Interviewer: The target is a 2Fe-2S ferredoxin from Alphaproteobacteria: MVLVSYVADNGTVHEVAASVGISLMEAAAMNDVPGIEGDCGGFCACGTCHCYVDESDAAILPDMHELERATLDFAYDVTERSRLACQIPITEQMDGIRVRLPARQY

The starting minibinder is: NHLSRAERDFGIFEKRGEYLLRISREAREDGADLPAEIELTKMQLTAAASMAIKAARREGRDVTPVIDRLDEVLEEVN

Computed backbone of the complex, before any changes:
Amino acid sequence: MVLVSYVADNGTVHEVAASVGISLMEAAAMNDVPGIEGDCGGFCACGTCHCYVDESDAAILPDMHELERATLDFAYDVTERSRLACQIPITEQMDGIRVRLPARQY
Amino acid sequence: NHLSRAERDFGIFEKRGEYLLRISREAREDGADLPAEIELTKMQLTAAASMAIKAARREGRDVTPVIDRLDEVLEEVN
């Protein structure tokens, strides 16, 4: 299991112990983390699992698929650090990763 | 200016349709059978259509553009 921190827009931190192999979205949903939704169930058909990952962790993330980029164009408050949490499977290298959440998903 | 939920979901749906048409055309041009990726993308398109329809109804918008486009894309791919 690895520790994931979801940092809400207001600064509240939600720490989750998560299994390797599930997505950042699934871990958040299983632990009732507010502010991340995943309405499409992880099919990359919605933008409701938008999150930010700091540049220092960029190297351990999977490459962004063109559909992920296209979906992010419609998400709220997109930046260069934006990812879709459903597209990031949790790995052992992510232990202690901090994932920031936007003020709203839409 | 920020998009409404219906506008966002419709845009995402349109991008899925565009992608599916492109990969389907590429598969046909290479002479290959339709791959598993095309079938997965059809499922993704259908999910995106469902979300766009729900958002449009919630906002009192016409759902016909989504239904017509979904049918058009699937007929072209199938």

Designer: Every structure and outcome here comes from computational prediction, with nothing measured in a lab.

Interviewer: The first variant combines p.His2Arg, p.Gly11Val and p.Ile12Tyr. The binder's loop residue His2 touches target Tyr76; on helix 1, Gly11 grazes target Phe74, and Ile12 nestles against target Ala45, Cys46, Thr71 and Phe74. What is the predicted effect on binding?

Designer: Decline. It is large, with no reliable binding pose. Tyrosine may overfill Ile12's space, though any of the three could contribute.

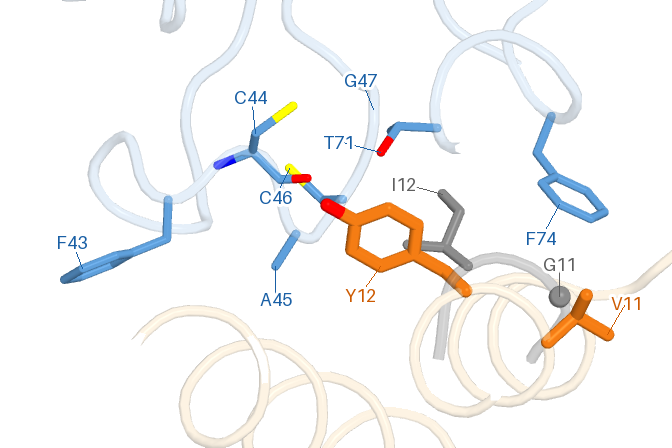
Binder p.Ile12Tyr and p.Gly11Val, with old side chains gray and new ones orange, beside target Ala45, Cys46, Thr71 and Phe74 in blue. Only one of the repeated predictions is pictured each time, with dashes for its possible hydrogen bonds; the description keeps to bonds found in a majority of the models.

Interviewer: Binder Lys15, on helix 1, lies against target Ala70 and Phe74. Is p.Lys15Tyr expected to strengthen binding?

Designer: No, it is predicted to weaken it greatly. The binder's placement becomes uncertain, perhaps because a rigid ring cannot follow lysine's flexible path.

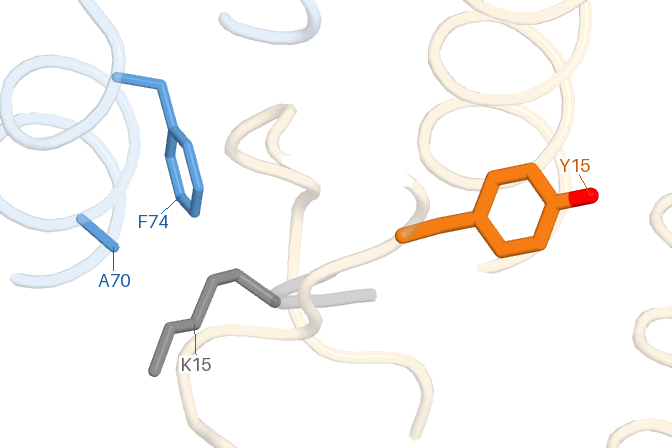
Binder p.Lys15Tyr, overlaid on the earlier pose, near target Ala70 and Phe74.

Interviewer: Binder Ala47, on helix 2, brushes target Ala45. Is modelled binding diminished by p.Ala47Gln?

Designer: No, it is about the same, so alanine stays. Glutamine meets target Ala45 more fully, apparently without benefit.

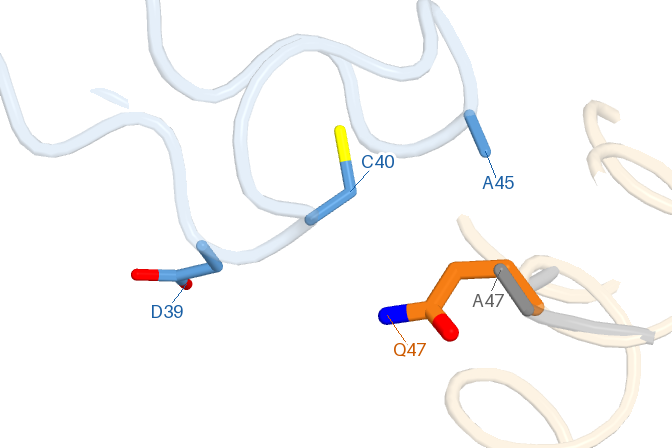
Binder p.Ala47Gln near target Asp39, Cys40 and Ala45.

Interviewer: Binder Tyr19, on helix 1, covers target His65, Glu66 and Leu67. Is p.Tyr19Ser predicted to bind worse than the best design so far?

Designer: Yes, far worse, with no dependable pose. Serine is probably too small to cover that patch.

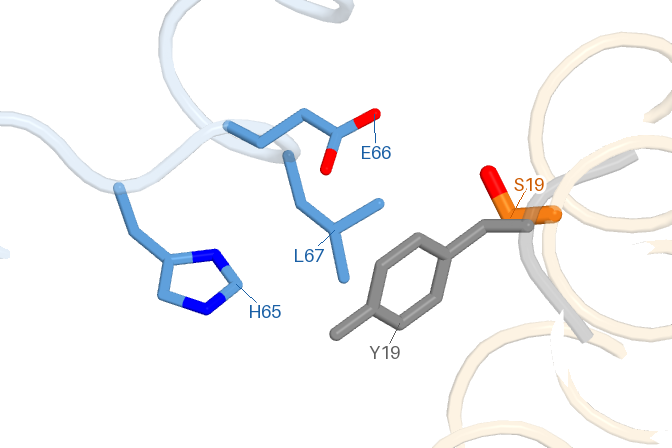
Binder p.Tyr19Ser near target His65, Glu66 and Leu67.

Interviewer: Binder Arg8 touches target Phe74 and Tyr106, Ile12 fills the patch around target Ala45, and Met51 meets target Asp39 and Cys46. Would p.Arg8Met, p.Ile12Glu and p.Met51Leu together help or hurt?

Designer: Hurt badly, by prediction, leaving no convincing complex. Burying a charge at position 12 is a plausible cause, but it isn't isolated.

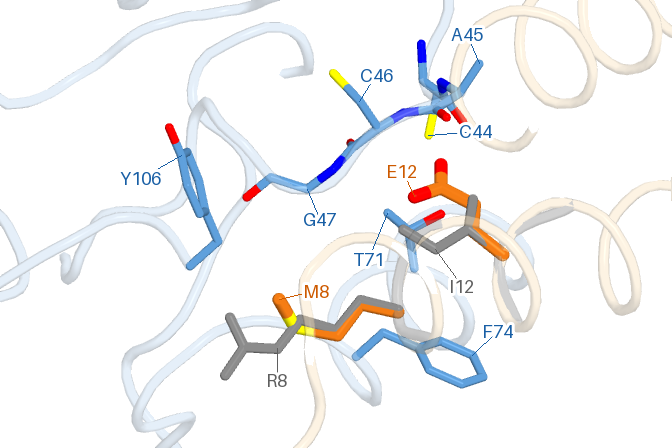
Binder p.Ile12Glu and p.Arg8Met, overlaid on the earlier pose, near target Ala45, Phe74 and Tyr106.

Interviewer: Binder Arg16, on helix 1, hydrogen-bonds to the target's Cys44 backbone and Thr71, and touches its Leu67. What is predicted for p.Arg16Phe?

Designer: Improvement. It is large, and carried forward. The ring rests on target Cys44, Ala45 and Leu67, suggesting this spot prefers nonpolar coverage to arginine's charge and hydrogen bonds. Elsewhere, binder Arg5 gains a backbone hydrogen bond with target Tyr106, and binder Ala47 reaches target Phe43, while binder His2, Ile12 and Lys15 lose touch with target Tyr76, Cys46 and Phe74, respectively.

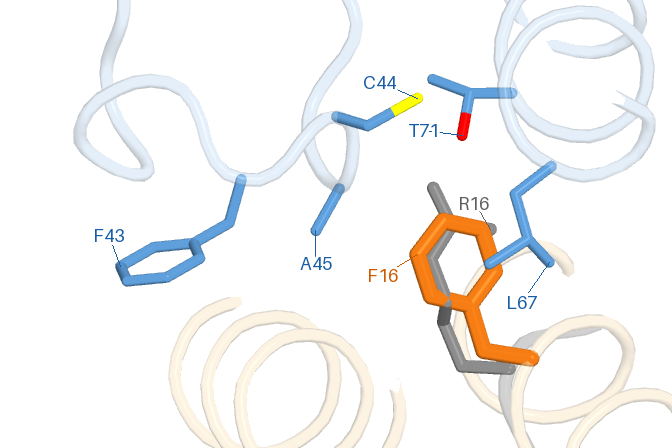
Binder p.Arg16Phe near target Cys44, Ala45, Leu67 and Thr71.

Interviewer: Binder Tyr19 now also hydrogen-bonds to target His65, which binder Glu37 grazes, and binder Met51 touches target Asp39, Cys40 and Cys46. Are p.Tyr19Trp, p.Glu37Gln and p.Met51Leu expected to strengthen binding?

Designer: No, predicted binding falls sharply. Tryptophan and leucine keep the same neighbors, but Gln37 makes no lasting contact, and the hydrogen bonds from binder positions 19 and 5 disappear. Losing tyrosine's hydroxyl may be part of the cost.

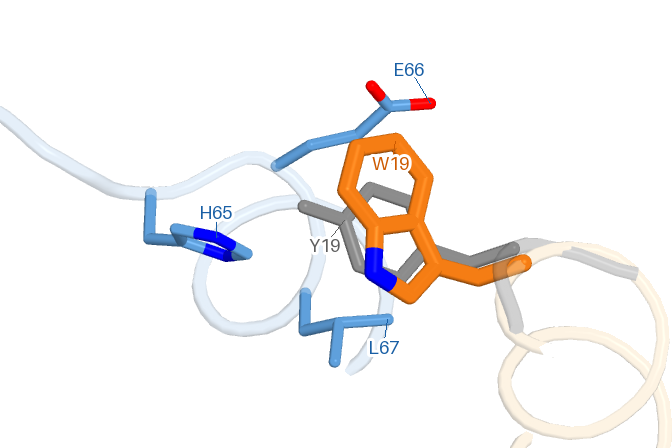
Binder p.Tyr19Trp near target His65, Glu66 and Leu67.

Interviewer: Binder Arg8 touches target Phe74 and Tyr106; on helix 2, Pro35 has no stable contact and Met43 meets target Phe43. Is modelled binding diminished by p.Arg8Lys, p.Pro35Lys and p.Met43Ile?

Designer: No, it is enhanced in the model, and all three are kept. Lys8 retains only target Phe74, Ile43 stays on target Phe43, and Lys35 remains unengaged. Binder Glu37 gains a hydrogen bond to target His65, while binder Arg5 loses its bond to target Tyr106. These contacts don't single out a cause.

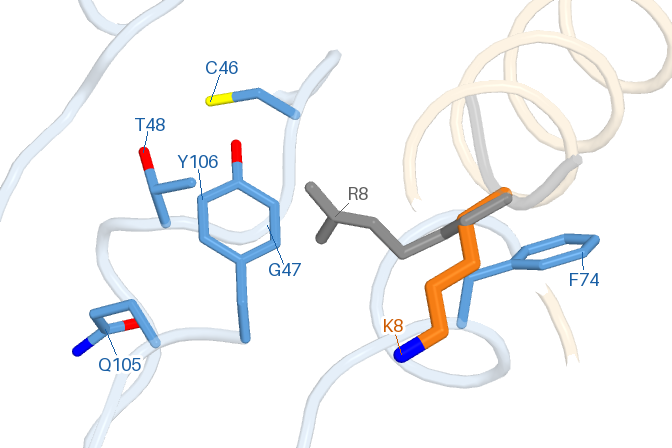
Binder p.Arg8Lys near target Phe74 and Tyr106.

Interviewer: Binder Lys8 touches target Phe74, Arg22 forms a salt bridge with target Glu66, and Ala48 skims target Ala45. Is a variant with p.Lys8Met, p.Arg22Gln and p.Ala48Pro predicted to be worse?

Designer: Yes, much worse. Binder Met8, Pro48 and Lys15 gain contact with target Tyr106, Ala45 and Phe74, respectively. But the salt bridge goes, as do binder Tyr19's hydrogen bond and, at target Phe43, binder Ile43's packing and Gln44's hydrogen bond. Proline may distort helix 2, compounding the lost charge pair.

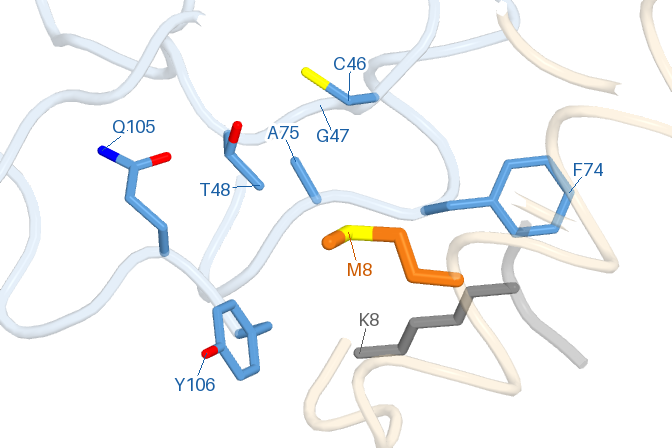
Binder p.Lys8Met near target Phe74 and Tyr106.

Interviewer: Binder Asp30, on helix 1, has no regular target partner. Would p.Asp30Glu help or hurt?

Designer: Neither, really, in the prediction, so it isn't kept. Glutamate preserves the charge and finds no partner either.

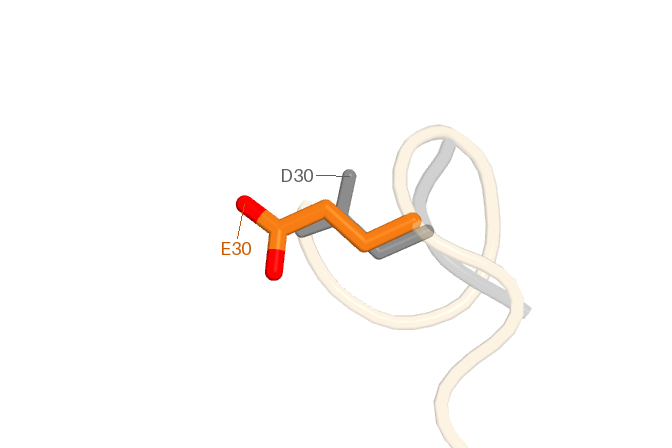
Binder p.Asp30Glu, with no target residue close enough to draw.

Interviewer: Binder Asp71, on helix 3, also lacks a lasting contact. What effect is predicted for p.Asp71Ser?

Designer: None. The design fares about the same, presumably because serine also stays out of the interface. Aspartate is retained.

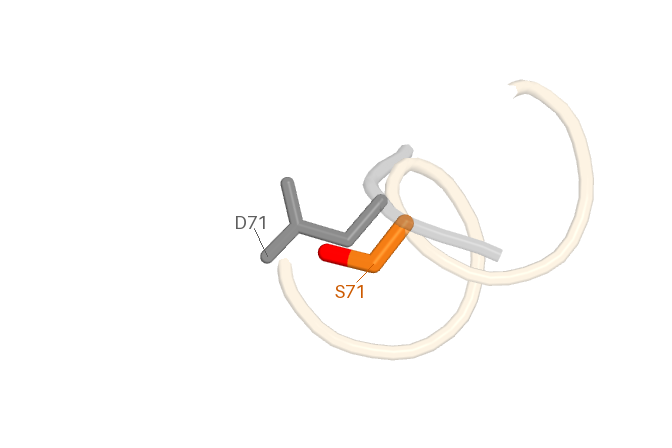
Binder p.Asp71Ser, with no target residue within drawing range.

Interviewer: Binder Lys8 touches target Phe74, Gly11 grazes it, and Ala47 rests on target Phe43. Are p.Lys8Arg, p.Gly11Leu and p.Ala47Met expected to strengthen binding?

Designer: No, they are predicted to weaken it. Arg8 adds target Tyr106, Leu11 leans on target Phe74, and Met47 keeps target Phe43. The contacts don't explain the decline.

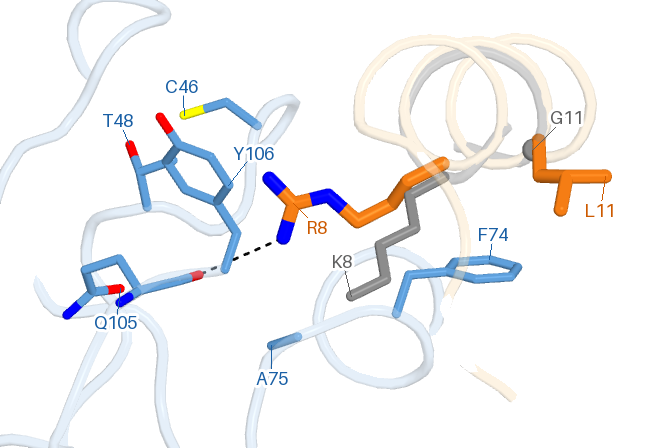
Binder p.Lys8Arg and p.Gly11Leu near target Phe74 and Tyr106.

Interviewer: Binder Glu37 hydrogen-bonds to target His65. Binder Gln44 and Ala47 touch target Phe43, with Gln44 hydrogen-bonding to its backbone. Is modelled binding diminished by p.Glu37Gly, p.Gln44Leu and p.Ala47Leu?

Designer: Yes, severely, and no trustworthy pose emerges. Neither glycine nor leucine can make those side-chain hydrogen bonds, and glycine may also loosen helix 2.

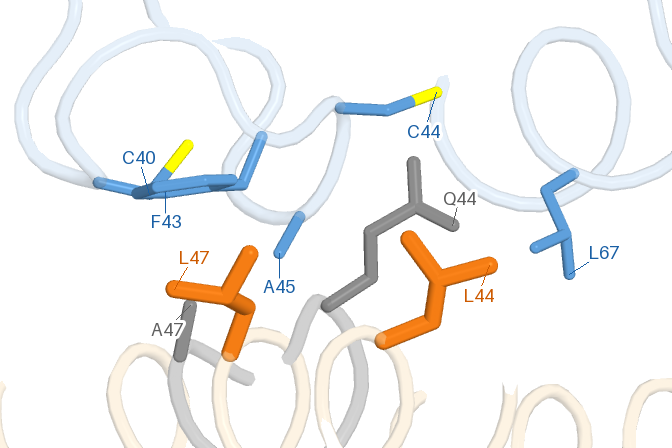
Binder p.Gln44Leu and p.Ala47Leu, overlaid on the earlier pose, near target Phe43, Cys44 and Ala45.

Interviewer: Binder Lys15 touches target Ala70, while binder Ser50, on helix 2, and Asp71 lack stable contacts. Is a variant with p.Lys15Arg, p.Ser50Leu and p.Asp71Ser predicted to be worse than the best design so far?

Designer: No, it's better, and all three carry forward. Arg15 keeps target Ala70, adds target Phe74 and forms a salt bridge with target Asp73. Arginine's reach is a likely reason, since Leu50 and Ser71 remain unengaged and p.Asp71Ser alone is neutral, but leucine could help indirectly.

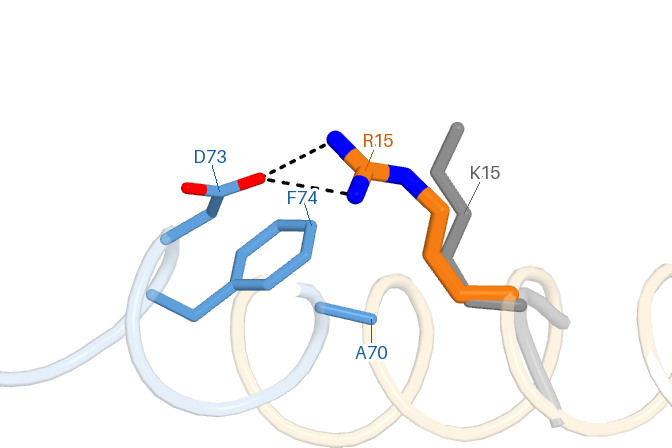
Binder p.Lys15Arg near target Ala70, Asp73 and Phe74.

Interviewer: Binder Phe16 covers target Cys44, Ala45 and Leu67. Would p.Phe16Leu help or hurt?

Designer: Hurt greatly, the model predicts. Leucine reaches only target Leu67. Being nonpolar seems insufficient here without the ring's breadth to span the target's loop and helix.

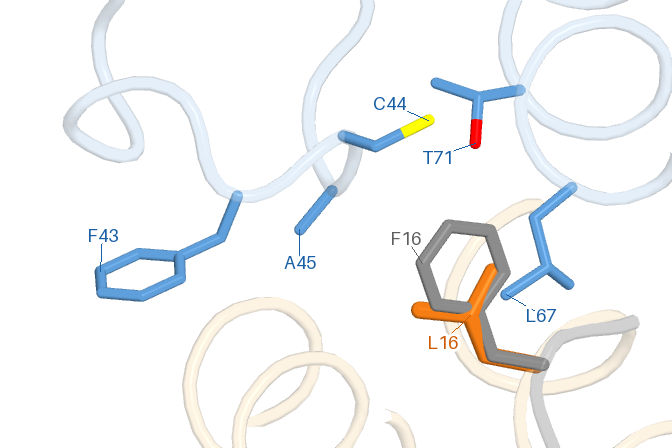
Binder p.Phe16Leu near target Cys44, Ala45 and Leu67.

Interviewer: Binder Lys8 touches target Phe74, Phe13 has no consistent contact, and Arg15 engages target Ala70, Asp73 and Phe74. What is predicted for p.Lys8Arg, p.Phe13Met and p.Arg15Lys?

Designer: Decline. Arg8 gains hydrogen bonds to the target backbone at Cys46 and Phe74, and Met13 stays unengaged, but Lys15 keeps only target Ala70. The lost salt bridge and packing may outweigh the gains.

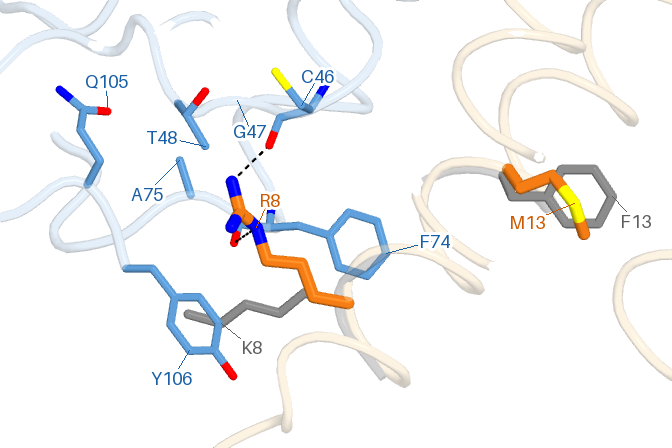
Binder p.Lys8Arg and p.Phe13Met, with target Cys46, Phe74 and Tyr106.

Interviewer: Binder Ile12 sits among target Ala45, Cys46, Thr71 and Phe74. Is p.Ile12Asp expected to strengthen binding?

Designer: No, predicted binding is far weaker, and the pose is uncertain. Aspartate probably sacrifices packing while forcing a charge into a largely nonpolar site.

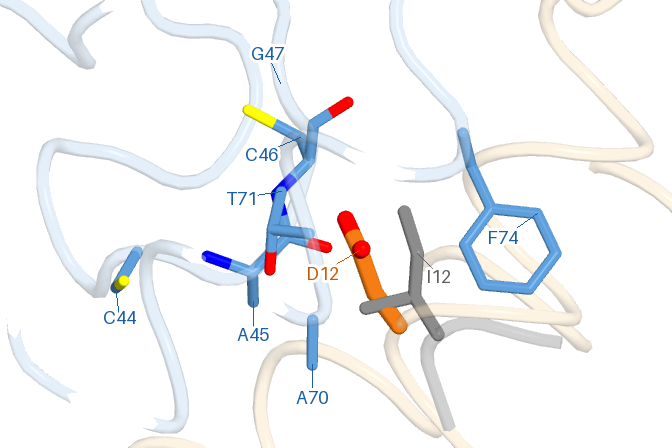
Binder p.Ile12Asp, overlaid on the earlier pose, near target Ala45, Cys46, Thr71 and Phe74.

Interviewer: Binder Phe16 spans target Cys44, Ala45 and Leu67, Glu37 hydrogen-bonds to target His65, and Ala47 meets target Phe43. Is modelled binding diminished by p.Phe16Leu, p.Glu37Phe and p.Ala47Leu?

Designer: Yes, drastically, with no reliable placement. Since p.Phe16Leu is very costly alone, it may explain much of this; phenylalanine also cannot replace Glu37's hydrogen bond.

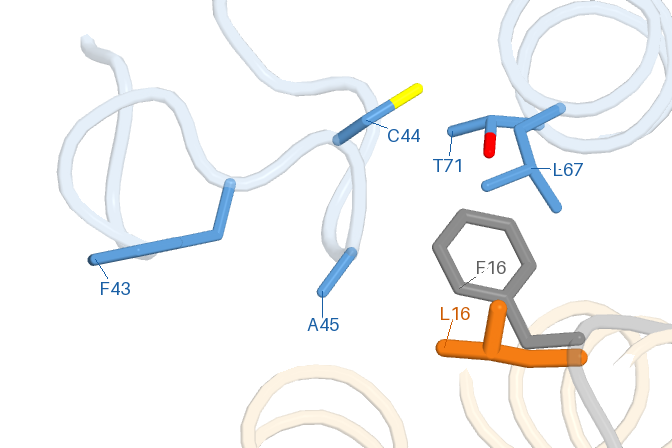
Binder p.Phe16Leu near target Phe43, Cys44, Ala45 and Leu67.

Interviewer: Binder Arg15 and Arg22 pair with target Asp73 and Glu66, respectively, and binder Ala48 brushes target Ala45. Is a variant with p.Arg15Phe, p.Arg22Tyr and p.Ala48Met predicted to be worse?

Designer: Yes, far worse, without a convincing pose. Removing both salt bridges is a likely reason, though methionine might also crowd the interface.

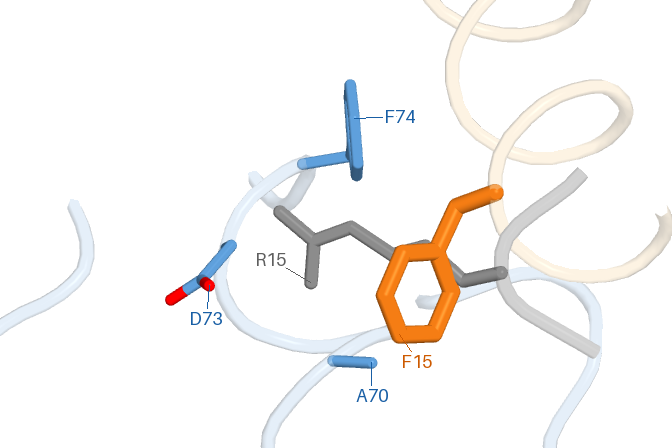
Binder p.Arg15Phe near target Ala70, Asp73 and Phe74.

Interviewer: Which design is best overall?

Designer: The one carrying p.Arg8Lys, p.Lys15Arg, p.Arg16Phe, p.Pro35Lys, p.Met43Ile, p.Ser50Leu and p.Asp71Ser. Its interface is confidently modelled, and it is predicted to bind far better than the start.

Its sequence is: NHLSRAEKDFGIFERFGEYLLRISREAREDGADLKAEIELTKIQLTAAALMAIKAARREGRDVTPVIDRLSEVLEEVN

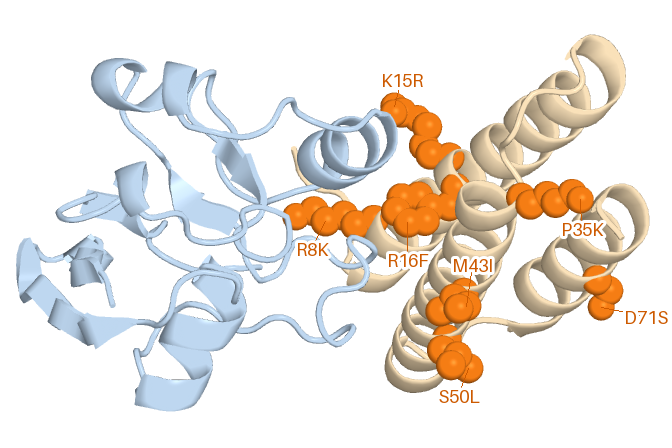
The final complex, with the target pale blue, the binder pale orange and side chains that differ from the start as orange spheres.

Interviewer: What does this target want from a binder?

Designer: The predictions favor a nonpolar center on binder helix 1: isoleucine at 12 against target Ala45, Cys46, Thr71 and Phe74, phenylalanine at 16 across target Cys44, Ala45 and Leu67, and tyrosine at 19 over target His65 to Leu67. Single substitutions support each.

Less directly, combined variants favor binder arginines at 15 and 22, facing target Asp73 and Glu66, and hydrogen bonds from binder Glu37 and Gln44 to the target's His65 and Phe43 backbone. Binder Lys8, Ile43, Ala47 and Met51 add packing, though their individual value is uncertain.

The predictions disfavor negative charge at binder position 12, smaller side chains at 16 or 19, aromatic rings at 15 and, more tentatively, proline or glycine within helix 2. Extra contact alone does not ensure better predicted binding.